# Varying an antibody Fv against a bacterial transcriptional regulator

The target is a DNA-binding transcriptional regulator from Enterobacteriaceae, possibly a single domain of it. The site of interest is mostly helical, with a few loop residues, and mixes hydrophobic and charged side chains.

Target sequence: MTGGDLTAASVTAELWGKFLIALFECWVRADISRISIELFDATLQKWCGSENPQPRRGCQACDWHRLCPHAREETPDNVLCAGYQAFYSYSAPHMRVMRDLIKQHRSPMELMTMLR

Starting antibody Fv: VH: EVQLVESGGGLVQPGGSLRLSCAASGFTFSNYTMNWVRQAPGKGLEWVGQIRDKLPNYTTHYAESVKGRFTISRDDSKNSLYLQMNSLKTEDTAVYYCARDGQVLGWKKYWGQGTTVTVSS VL: DIVMTQTPLSLSVTPGQPASISCKSSQSLLLNKGVSYVNWVLQKPGQSPQRLIYENNIRDSGVPDRFSGSGSGTDFTLKISRVEAEDVGVYYCMQDLSNPTFGQGTKLEIK

The two are predicted to dock like this:
């Protein structure tokens, strides 16, 4: 079956999500607080409720709009949305642990010990 | 569709024991903190306790009113949450709900229909 | 544990009129100048509880915009700008900064 544009766009987003997840796996196991990765730091900060989560209209139905920096940009669609969504879904349990540690005045680095 | 179904409620005498179950479906159960919340007849909601997911090694926390008497556990392979209640008192009489965290922040977005526990002599 | 104190415990409201429920916490619910961890939960007659508002002022999906939350630190308010018949039930504030605790509940009835 020839799907036209569908396969090219979805493969790019899928590869982006796999890349972000692979990078996150390395970071969350050994690099929390050692290496600053803007996406991961910003995602954790948003899990802690540090910004107003009012998305643009096109993003209100997305379960992850609160975490997504692109939800407030002019572009109505981001071709990588599916990749970011995969990352947010994968990282959610990890981010939740780190947020809960922070709520207890403990370091999110403790997650690295839990993952050993 | 997320579903949470409690079972195991019944009548028990003070000092007795009872085990409640909560069957989960429609989501990846192993990724979520699960909670027990109860409501005495004609009274308000009271958080009973929680159990974290595998990542923080299933850490549990309890309300002071039940600490030492109740034990929360889970079986991720069966998508099931449990509440073991020992040394039951008449004030433990309530409808018991299981509840799951929301998407990003907070919990209690998804609640079961509850199971009734009556502790009476 | 953090104590949550609601007032009033009962409201009787004419349809179309506003309603306001207050909740005070025994300690600040704010995390690092970010967000206050206050939730508002509604239990309609014969139903399981449902969340209306989380993080003090964010409505859950499907919650009408006539519901709003506000407040800071230790003082929080749920407002319903125009009460409708379907809004009857018991409203609870709840904190989840630490081990969760609920207010006593406010029963809202229609006159």
């Amino acid at each position: 079956m020839t799907g036209g544009d569908l396969t090219a766009a979805s493969v790019t987003a899928e590869l982006w999500g796999k890349f972000l997840i692979a990078l996150f796996e390395c970071w969350v196991r050994a690099d929390i607080s050692r290496i600053s990765i803007e996406l991961f730091d910003a995602t954790l900060q948003k899990w802690c409720g540090s910004e107003n989560p009012q998305p643009r209209r096109g993003c209100q139905a997305c379960d992850w709009h609160r975490l997504c920096p692109h939800a407030r940009e002019e572009t109505p669609d981001n071709v990588l949305c599916a990749g970011y969504q995969a990352f947010y879904s994968y990282s959610a349990p990890h981010m939740r642990v780190m947020r809960d540690l922070i709520k207890q005045h403990r370091s999110p680095m403790e997650l690295m010990t839990m993952l050993r | 569709e997320v579903q949470l179904v409690e079972s195991g409620g019944g009548l028990v005498q003070p000092g007795g024991s009872l085990r409640l179950s909560c069957a989960a479906s429609g989501f990846t159960f192993s990724n979520y903190t699960m909670n027990w919340v109860r409501q005495a007849p004609g009274k308000g909601l009271e958080w009973v306790g929680q159990i974290r997911d595998k990542l923080p090694n299933y850490t549990t926390h309890y309300a002071e009113s039940v600490k030492g008497r109740f034990t929360i556990s889970r079986d991720d392979s069966k998508n099931s949450l449990y509440l073991q209640m020992n040394s039951l008192k008449t004030e433990d009489t309530a409808v018991y709900y299981c509840a799951r965290d929301g998407q990003v922040l907070g919990w209690k977005k998804y609640w079961g229909q509850g199971t009734t526990v009556t502790v009476s002599s | 544990d953090i104590v949550m104190t609601q007032t009033p415990l009962s409201l009787s409201v004419t349809p179309g009129q506003p309603a306001s429920i207050s909740c005070k916490s025994s300690q600040s619910l704010l995390l690092n100048k970010g967000v206050s961890y206050v939730n508002w939960v509604l239990q309609k007659p014969g139903q399981s509880p449902q969340r209306l508002i989380y993080e003090n002022n964010i409505r859950d999906s499907g919650v009408p915009d006539r519901f709003s939350g506000s407040g800071s630190g230790t003082d929080f308010t749920l407002k319903i700008s125009r009460v409708e018949a379907e809004d009857v039930g018991v409203y609870y504030c709840m904190q989840d900064l630490s081990n969760p605790t609920f207010g006593q509940g406010t029963k809202l009835e229609i006159k």

Residues are numbered sequentially along each chain shown, not by an antibody scheme. Every structure and binding effect described here is computed, not measured. Each variant makes one change to the parent sequence, meaning the best design so far.

## 1. Heavy W107E

Heavy Trp107 in CDR-H3 becomes glutamate. The starting design cannot be placed reliably on the target, so the tryptophan's contacts are unknown.

Predicted affinity rises sharply, and this variant becomes the parent sequence. Heavy Glu107 makes no consistent contact with the target, so its contacts do not explain the result. The bulky tryptophan may have hindered a suitable loop shape or approach.

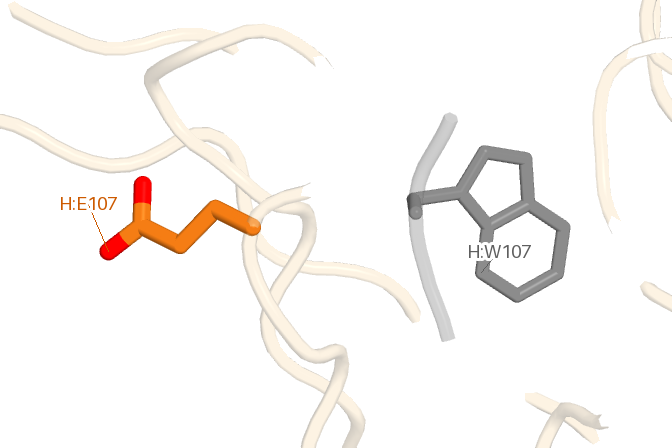
Heavy W107E, with the old binder overlaid on the new pose, shows the old side chain in gray and the new in orange, while target residues, blue in close-ups, are too distant to appear. Only one of the repeated predictions is pictured each time, with dashes for its possible hydrogen bonds; the text follows the consensus of the predictions, so the two can differ.

## 2. Light L97Q

Light Leu97 in CDR-L3, which rests against target Lys103, is changed to glutamine.

Predicted binding is essentially unchanged, and the parent sequence stays. The glutamine keeps that contact and makes a backbone hydrogen bond to target Gln104. Elsewhere, light Glu55 trades its salt bridge with target Arg66 for hydrogen bonding to target Ser50, and light Leu31 leaves target Ile102. These shifts may offset one another.

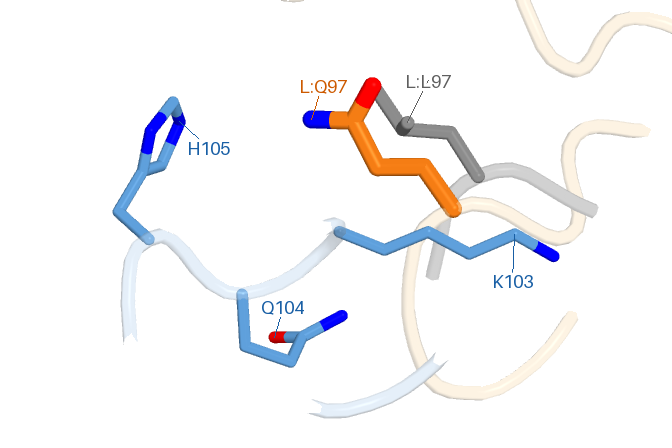
Light L97Q is shown with target Lys103, Gln104 and His105.

## 3. Light E55D

Light Glu55 in CDR-L2 forms a salt bridge with target Arg66. Aspartate carries the same charge on a shorter side chain.

There is no clear predicted gain or loss, so the change is set aside. The aspartate loses the bridge and only grazes target Gly49. The bridge probably contributes little, as is common when water competes for charged groups.

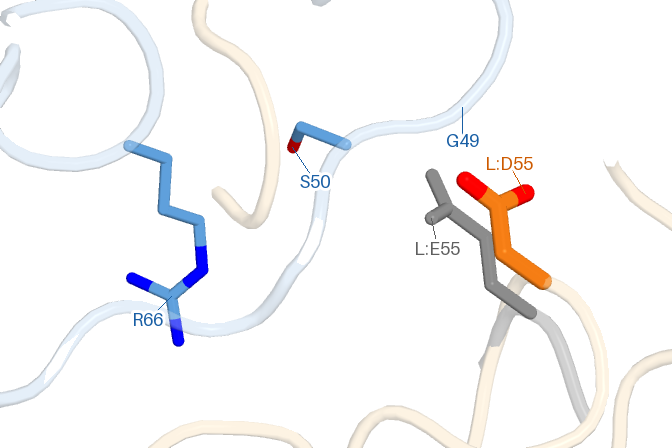
Light E55D appears beside target Gly49, Ser50 and Arg66.

## 4. Heavy V104T

In CDR-H3, heavy Val104 lies against target Trp64. Threonine replaces one of its methyl groups with a hydroxyl.

Predicted affinity holds level, and valine stays. Threonine also meets target Trp64, suggesting that its similar shape suffices despite the added polarity.

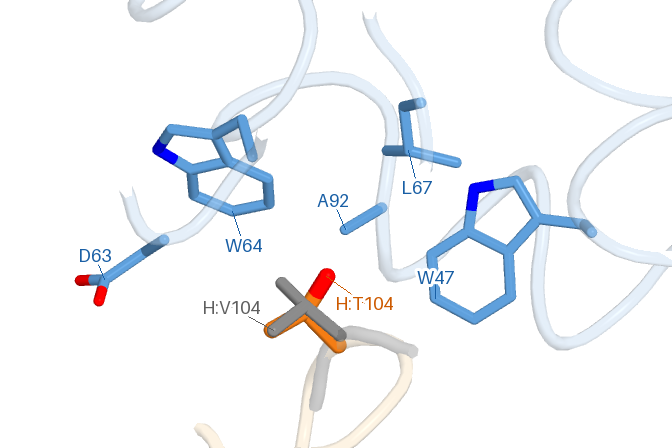
Heavy V104T is drawn with target Trp47, Asp63, Trp64, Leu67 and Ala92.

## 5. Light L97Y

Light Leu97, in contact with target Lys103, now becomes tyrosine.

The variant leaves predicted binding about the same and is not kept. The tyrosine lies against target Lys103 and hydrogen bonds to its backbone. Leucine, glutamine and tyrosine all reach this lysine, so the position appears permissive.

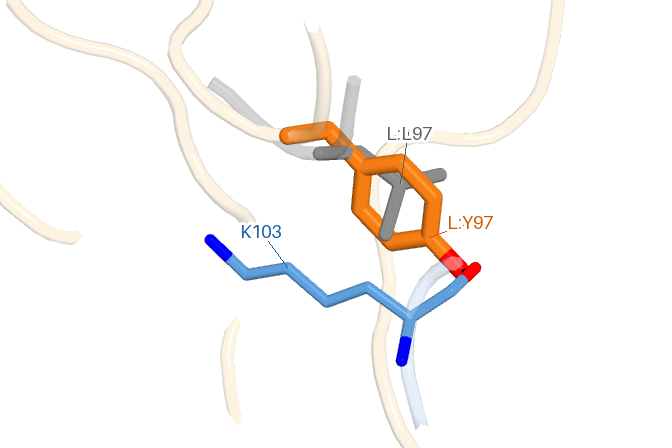
Light L97Y is shown next to target Lys103.

## 6. Light L31D

Light Leu31 in CDR-L1 sits against target Ile102 and Lys103. This variant puts aspartate there.

The result is a large predicted loss, and leucine is retained. The aspartate loses those contacts and merely brushes target Cys48, although heavy Asn31 gains a backbone hydrogen bond to target Arg96. Isoleucine and the hydrocarbon stem of lysine offer a nonpolar surface, which probably suits a short, charged side chain poorly.

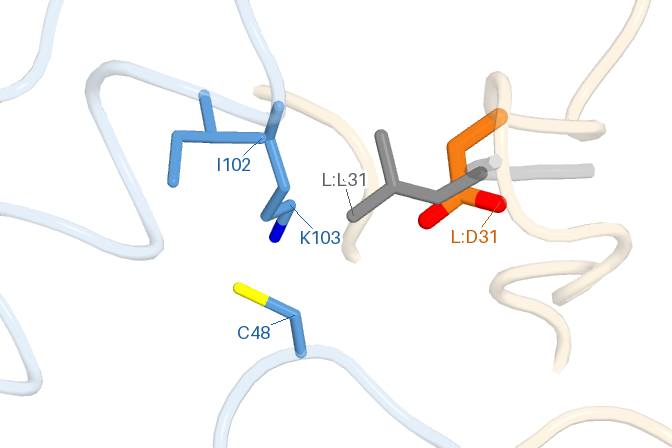
Light L31D appears with target Cys48, Ile102 and Lys103.

## 7. Heavy V104L

Heavy Val104, the neighbor of target Trp64, is enlarged to leucine.

Predicted affinity hardly moves, so the parent sequence stands. Leucine keeps the tryptophan contact, and light Glu55 gains a hydrogen bond to target Ser50. As with threonine, preserving the contact seems sufficient, and extra bulk offers no evident benefit.

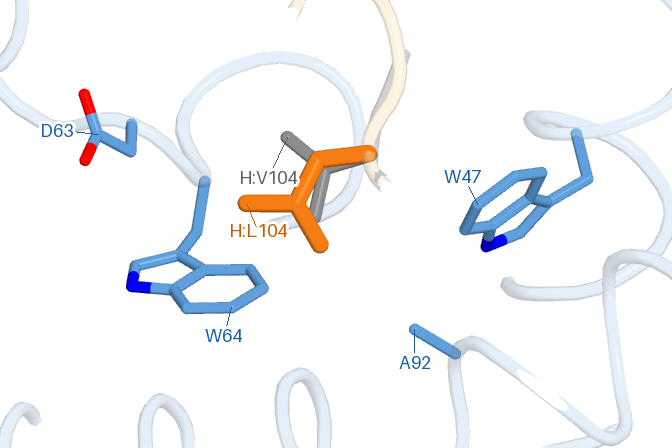
Heavy V104L is shown with target Trp47, Asp63, Trp64 and Ala92.

## 8. Heavy P56L

Heavy Pro56 in CDR-H2 touches target Val97 and Met114. It is replaced by leucine.

Predicted binding is reduced, and proline stays. Leucine still reaches target Val97 but no longer target Met114. Since both side chains are nonpolar, proline's compact shape or its restraint on the backbone may be what matters.

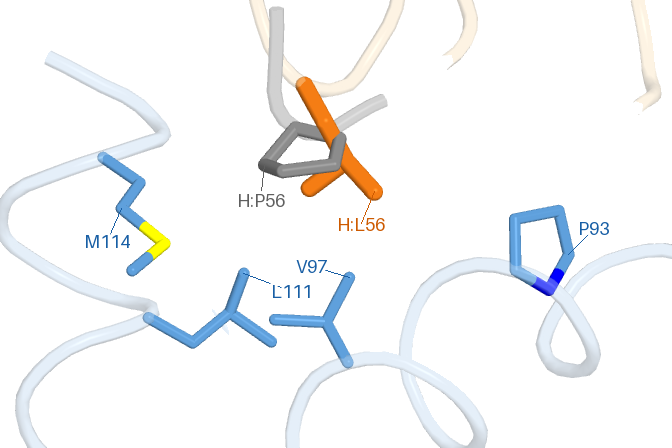
Heavy P56L is drawn with target Pro93, Val97, Leu111 and Met114.

## 9. Heavy T33Y

Heavy Thr33 in CDR-H1 has no lasting contact with the target. The change is to tyrosine.

This brings a predicted gain, and the variant becomes the parent sequence. The tyrosine lies against target Arg96 and hydrogen bonds to target Asp100. Heavy Asn31 adds a backbone hydrogen bond to target Arg96, and light Lys33 meets target Gln45. Meanwhile, heavy Pro56 leaves target Met114, and light Leu97 leaves target Lys103. Tyrosine probably spans a gap that threonine cannot, offering a flat ring to the arginine and a hydroxyl to the aspartate.

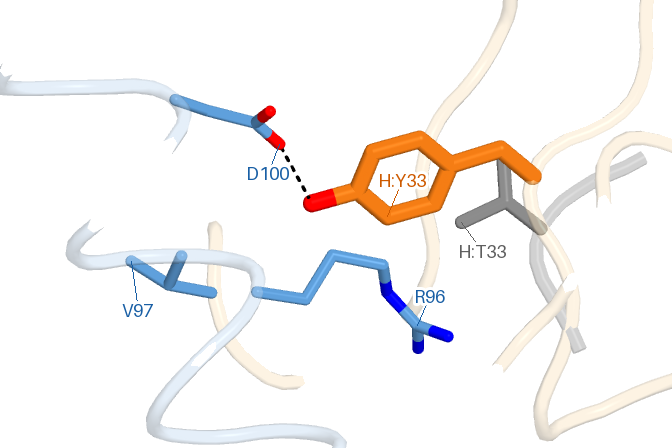
Heavy T33Y appears with target Arg96, Val97 and Asp100.

## 10. Light I58N

Light Ile58 in CDR-L2, which contacts target Asn52, becomes asparagine.

Predicted binding stays much the same, and the change is dropped. The new side chain only skims target Asn52. Heavy Val104 gains contact with target Trp47, while light Lys33 parts from target Gln45. Close packing at light position 58 seems dispensable.

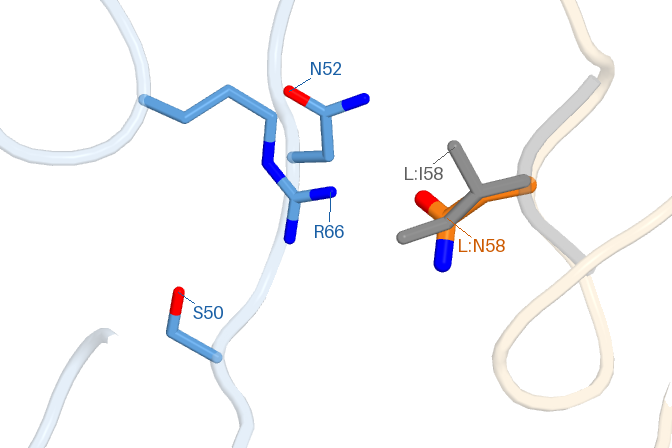
Light I58N is shown with target Ser50, Asn52 and Arg66.

## 11. Light I58K

The same light Ile58, lying against target Asn52, is changed to positively charged lysine.

Predicted affinity neither rises nor falls appreciably, so isoleucine remains. The lysine makes only glancing contact with target Gly49. Target Arg66 loses its salt bridge to light Glu55 but gains a hydrogen bond from the backbone of heavy Leu105. Light Leu97 regains target Lys103, and light Lys33 loses target Gln45. The rearrangements may balance out.

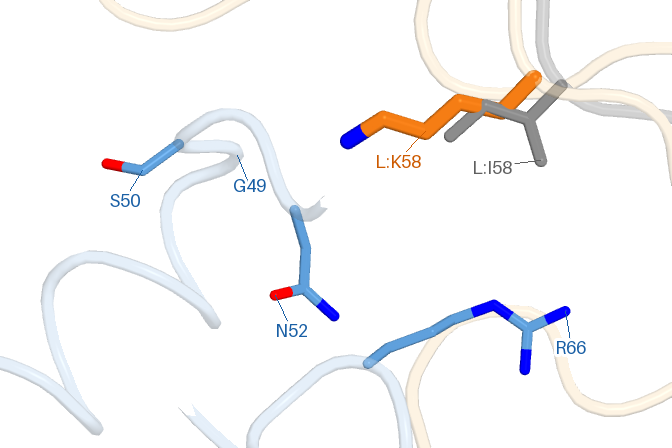
Light I58K is drawn with target Gly49, Ser50, Asn52 and Arg66.

## 12. Light Y54D

Light Tyr54, a framework residue, leans on target Arg66 and hydrogen bonds to it. Aspartate takes its place.

Predicted binding is effectively unchanged, and the parent sequence is kept. The aspartate has no stable target contact, and light Lys33 loses target Gln45. The tyrosine's interactions appear nonessential, and putting an acid in place of an arginine's partner does not guarantee a salt bridge.

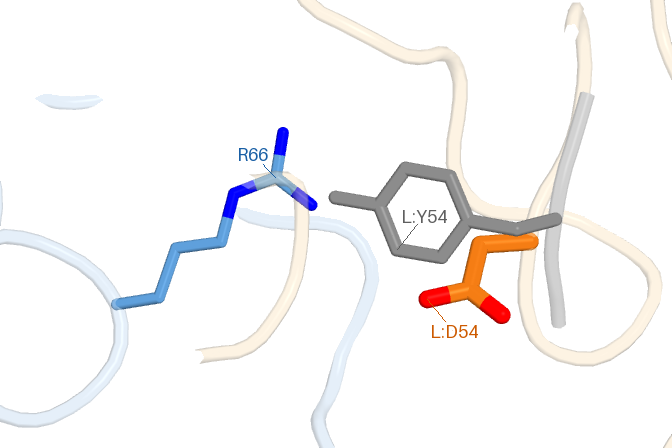
Light Y54D appears with target Arg66.

## 13. Light L31Y

In the current parent sequence, light Leu31 rests on target Lys103. Here it becomes tyrosine.

No clear predicted gain or loss follows, and leucine stays. The tyrosine contacts target Ile102 and Lys103 and hydrogen bonds to the isoleucine's backbone. Taken with the aspartate variant, this suggests that the position needs nonpolar surface, whether aliphatic or aromatic.

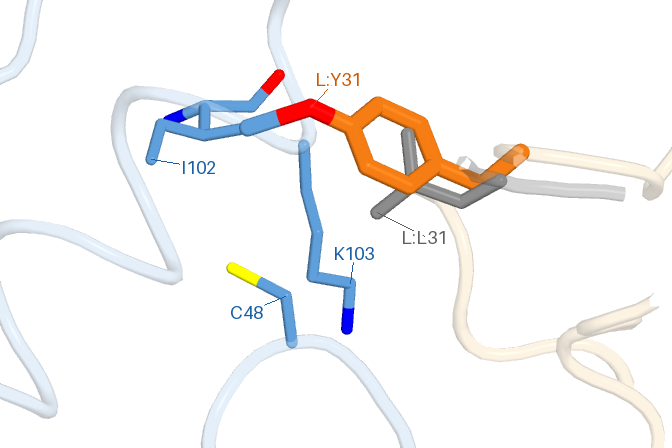
Light L31Y is shown with target Cys48, Ile102 and Lys103.

## 14. Light Y37F

Light Tyr37 in CDR-L1 hydrogen bonds to the backbone of target Cys48 and touches target Lys103. Phenylalanine removes its hydroxyl.

Predicted affinity is about equal, and the change is not adopted. The ring stays on target Lys103, the hydrogen bond disappears, and light Leu31 now contacts target Cys48. Either the bond is worth little or the new packing compensates.

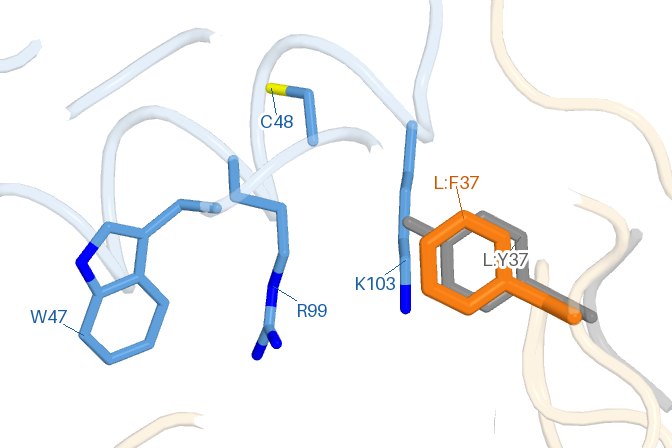
Light Y37F is drawn with target Trp47, Cys48, Arg99 and Lys103.

## 15. Heavy P56G

Heavy Pro56, now resting on target Val97, is changed to glycine.

Predicted affinity falls steeply, so proline is retained. Glycine scarcely reaches target Val97. Heavy Arg52 also loses its packing and salt bridge with target Asp100, and light Lys33 leaves target Gln45. Together with the leucine variant, this suggests that proline holds CDR-H2 in shape. Glycine gives up both rigidity and nonpolar contact, which may explain its larger predicted loss.

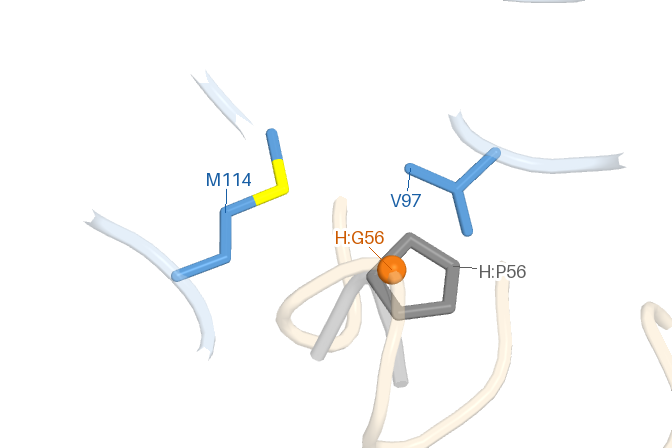
Heavy P56G appears with target Val97 and Met114.

## 16. Light I58S

Light Ile58, still against target Asn52, is shortened to serine.

The effect on predicted binding is negligible, and the parent sequence stands. Serine both touches target Asn52 and hydrogen bonds to it. With isoleucine, asparagine, lysine and serine faring alike, this position seems to have little influence.

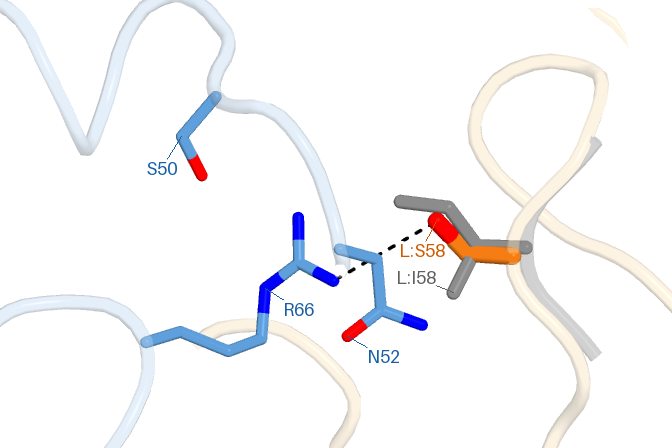
Light I58S is shown with target Ser50, Asn52 and Arg66.

## 17. Heavy L105T

Heavy Leu105 in CDR-H3 lies against target Trp47, Arg66 and Leu67. It becomes the smaller, polar threonine.

Predicted binding is improved, and the change is carried forward. The threonine hydrogen bonds to the backbone of target Trp47, while heavy Val104 takes over the packing against target Trp47 and Leu67. Light Glu55 also meets target Gly49. Heavy Leu55 leaves target Leu111, light Lys33 leaves target Gln45, and light Tyr54 loses its hydrogen bond to target Arg66. The smaller residue may let the loop settle, adding a polar anchor while its neighbor covers the hydrophobic surface.

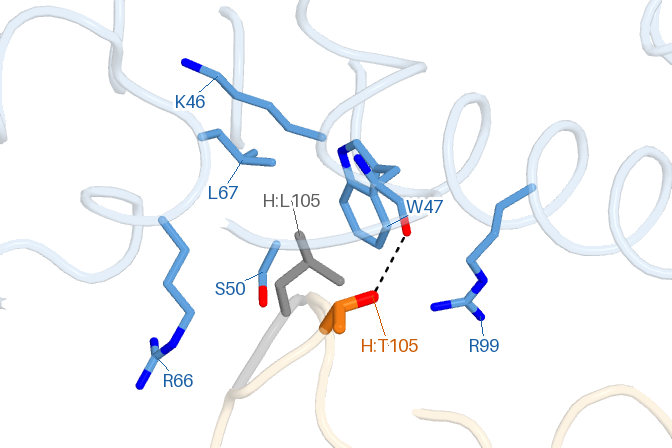
Heavy L105T is drawn with target Lys46, Trp47, Ser50, Arg66, Leu67 and Arg99.

## The resulting design

The best design overall carries heavy W107E, T33Y and L105T, with the light chain unaltered. It shows a large predicted gain over the start, and its interface is modelled with confidence.

Final sequence: VH: EVQLVESGGGLVQPGGSLRLSCAASGFTFSNYYMNWVRQAPGKGLEWVGQIRDKLPNYTTHYAESVKGRFTISRDDSKNSLYLQMNSLKTEDTAVYYCARDGQVTGEKKYWGQGTTVTVSS VL: DIVMTQTPLSLSVTPGQPASISCKSSQSLLLNKGVSYVNWVLQKPGQSPQRLIYENNIRDSGVPDRFSGSGSGTDFTLKISRVEAEDVGVYYCMQDLSNPTFGQGTKLEIK

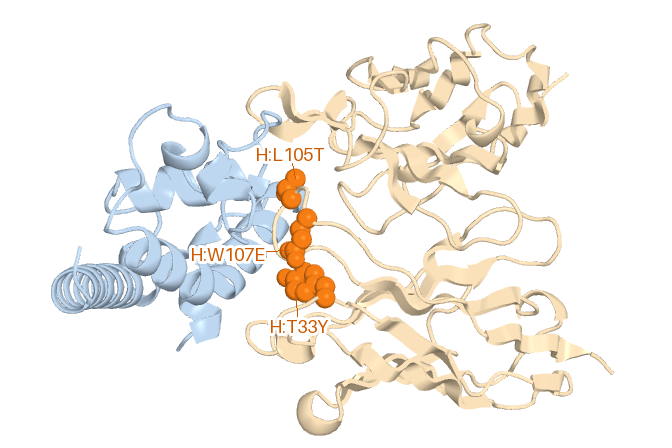
The final complex shows the target in pale blue and the binder in pale orange, with side chains that differ from the start as orange spheres.

## What this target wants from a binder

Around target Arg96 and Asp100, the predictions favor a long aromatic side chain able to hydrogen bond, as in heavy Tyr33. Complementary charges accompany it, with heavy Arg52 pairing with target Asp100 and heavy Asp53 with target Arg96. Nearby, heavy Leu55 and a rigid heavy Pro56 cover target Val97. Heavy positions 52, 53 and 55 are not varied, so their roles rest on modelled contacts alone.

In CDR-H3, the predictions favor a modest side chain at heavy 104 against target Trp64, threonine at heavy 105 to engage the backbone of target Trp47, and glutamate over tryptophan at heavy 107. On the light chain, they favor leucine or tyrosine at position 31, facing target Ile102 and Lys103. Light positions 37, 54, 55, 58 and 97 tolerate the changes tried, and adding or removing a hydrogen bond or salt bridge there scarcely shifts predicted affinity.

The predictions argue against a short acidic residue at light 31, replacing the proline at heavy 56, and a bulky tryptophan at heavy 107.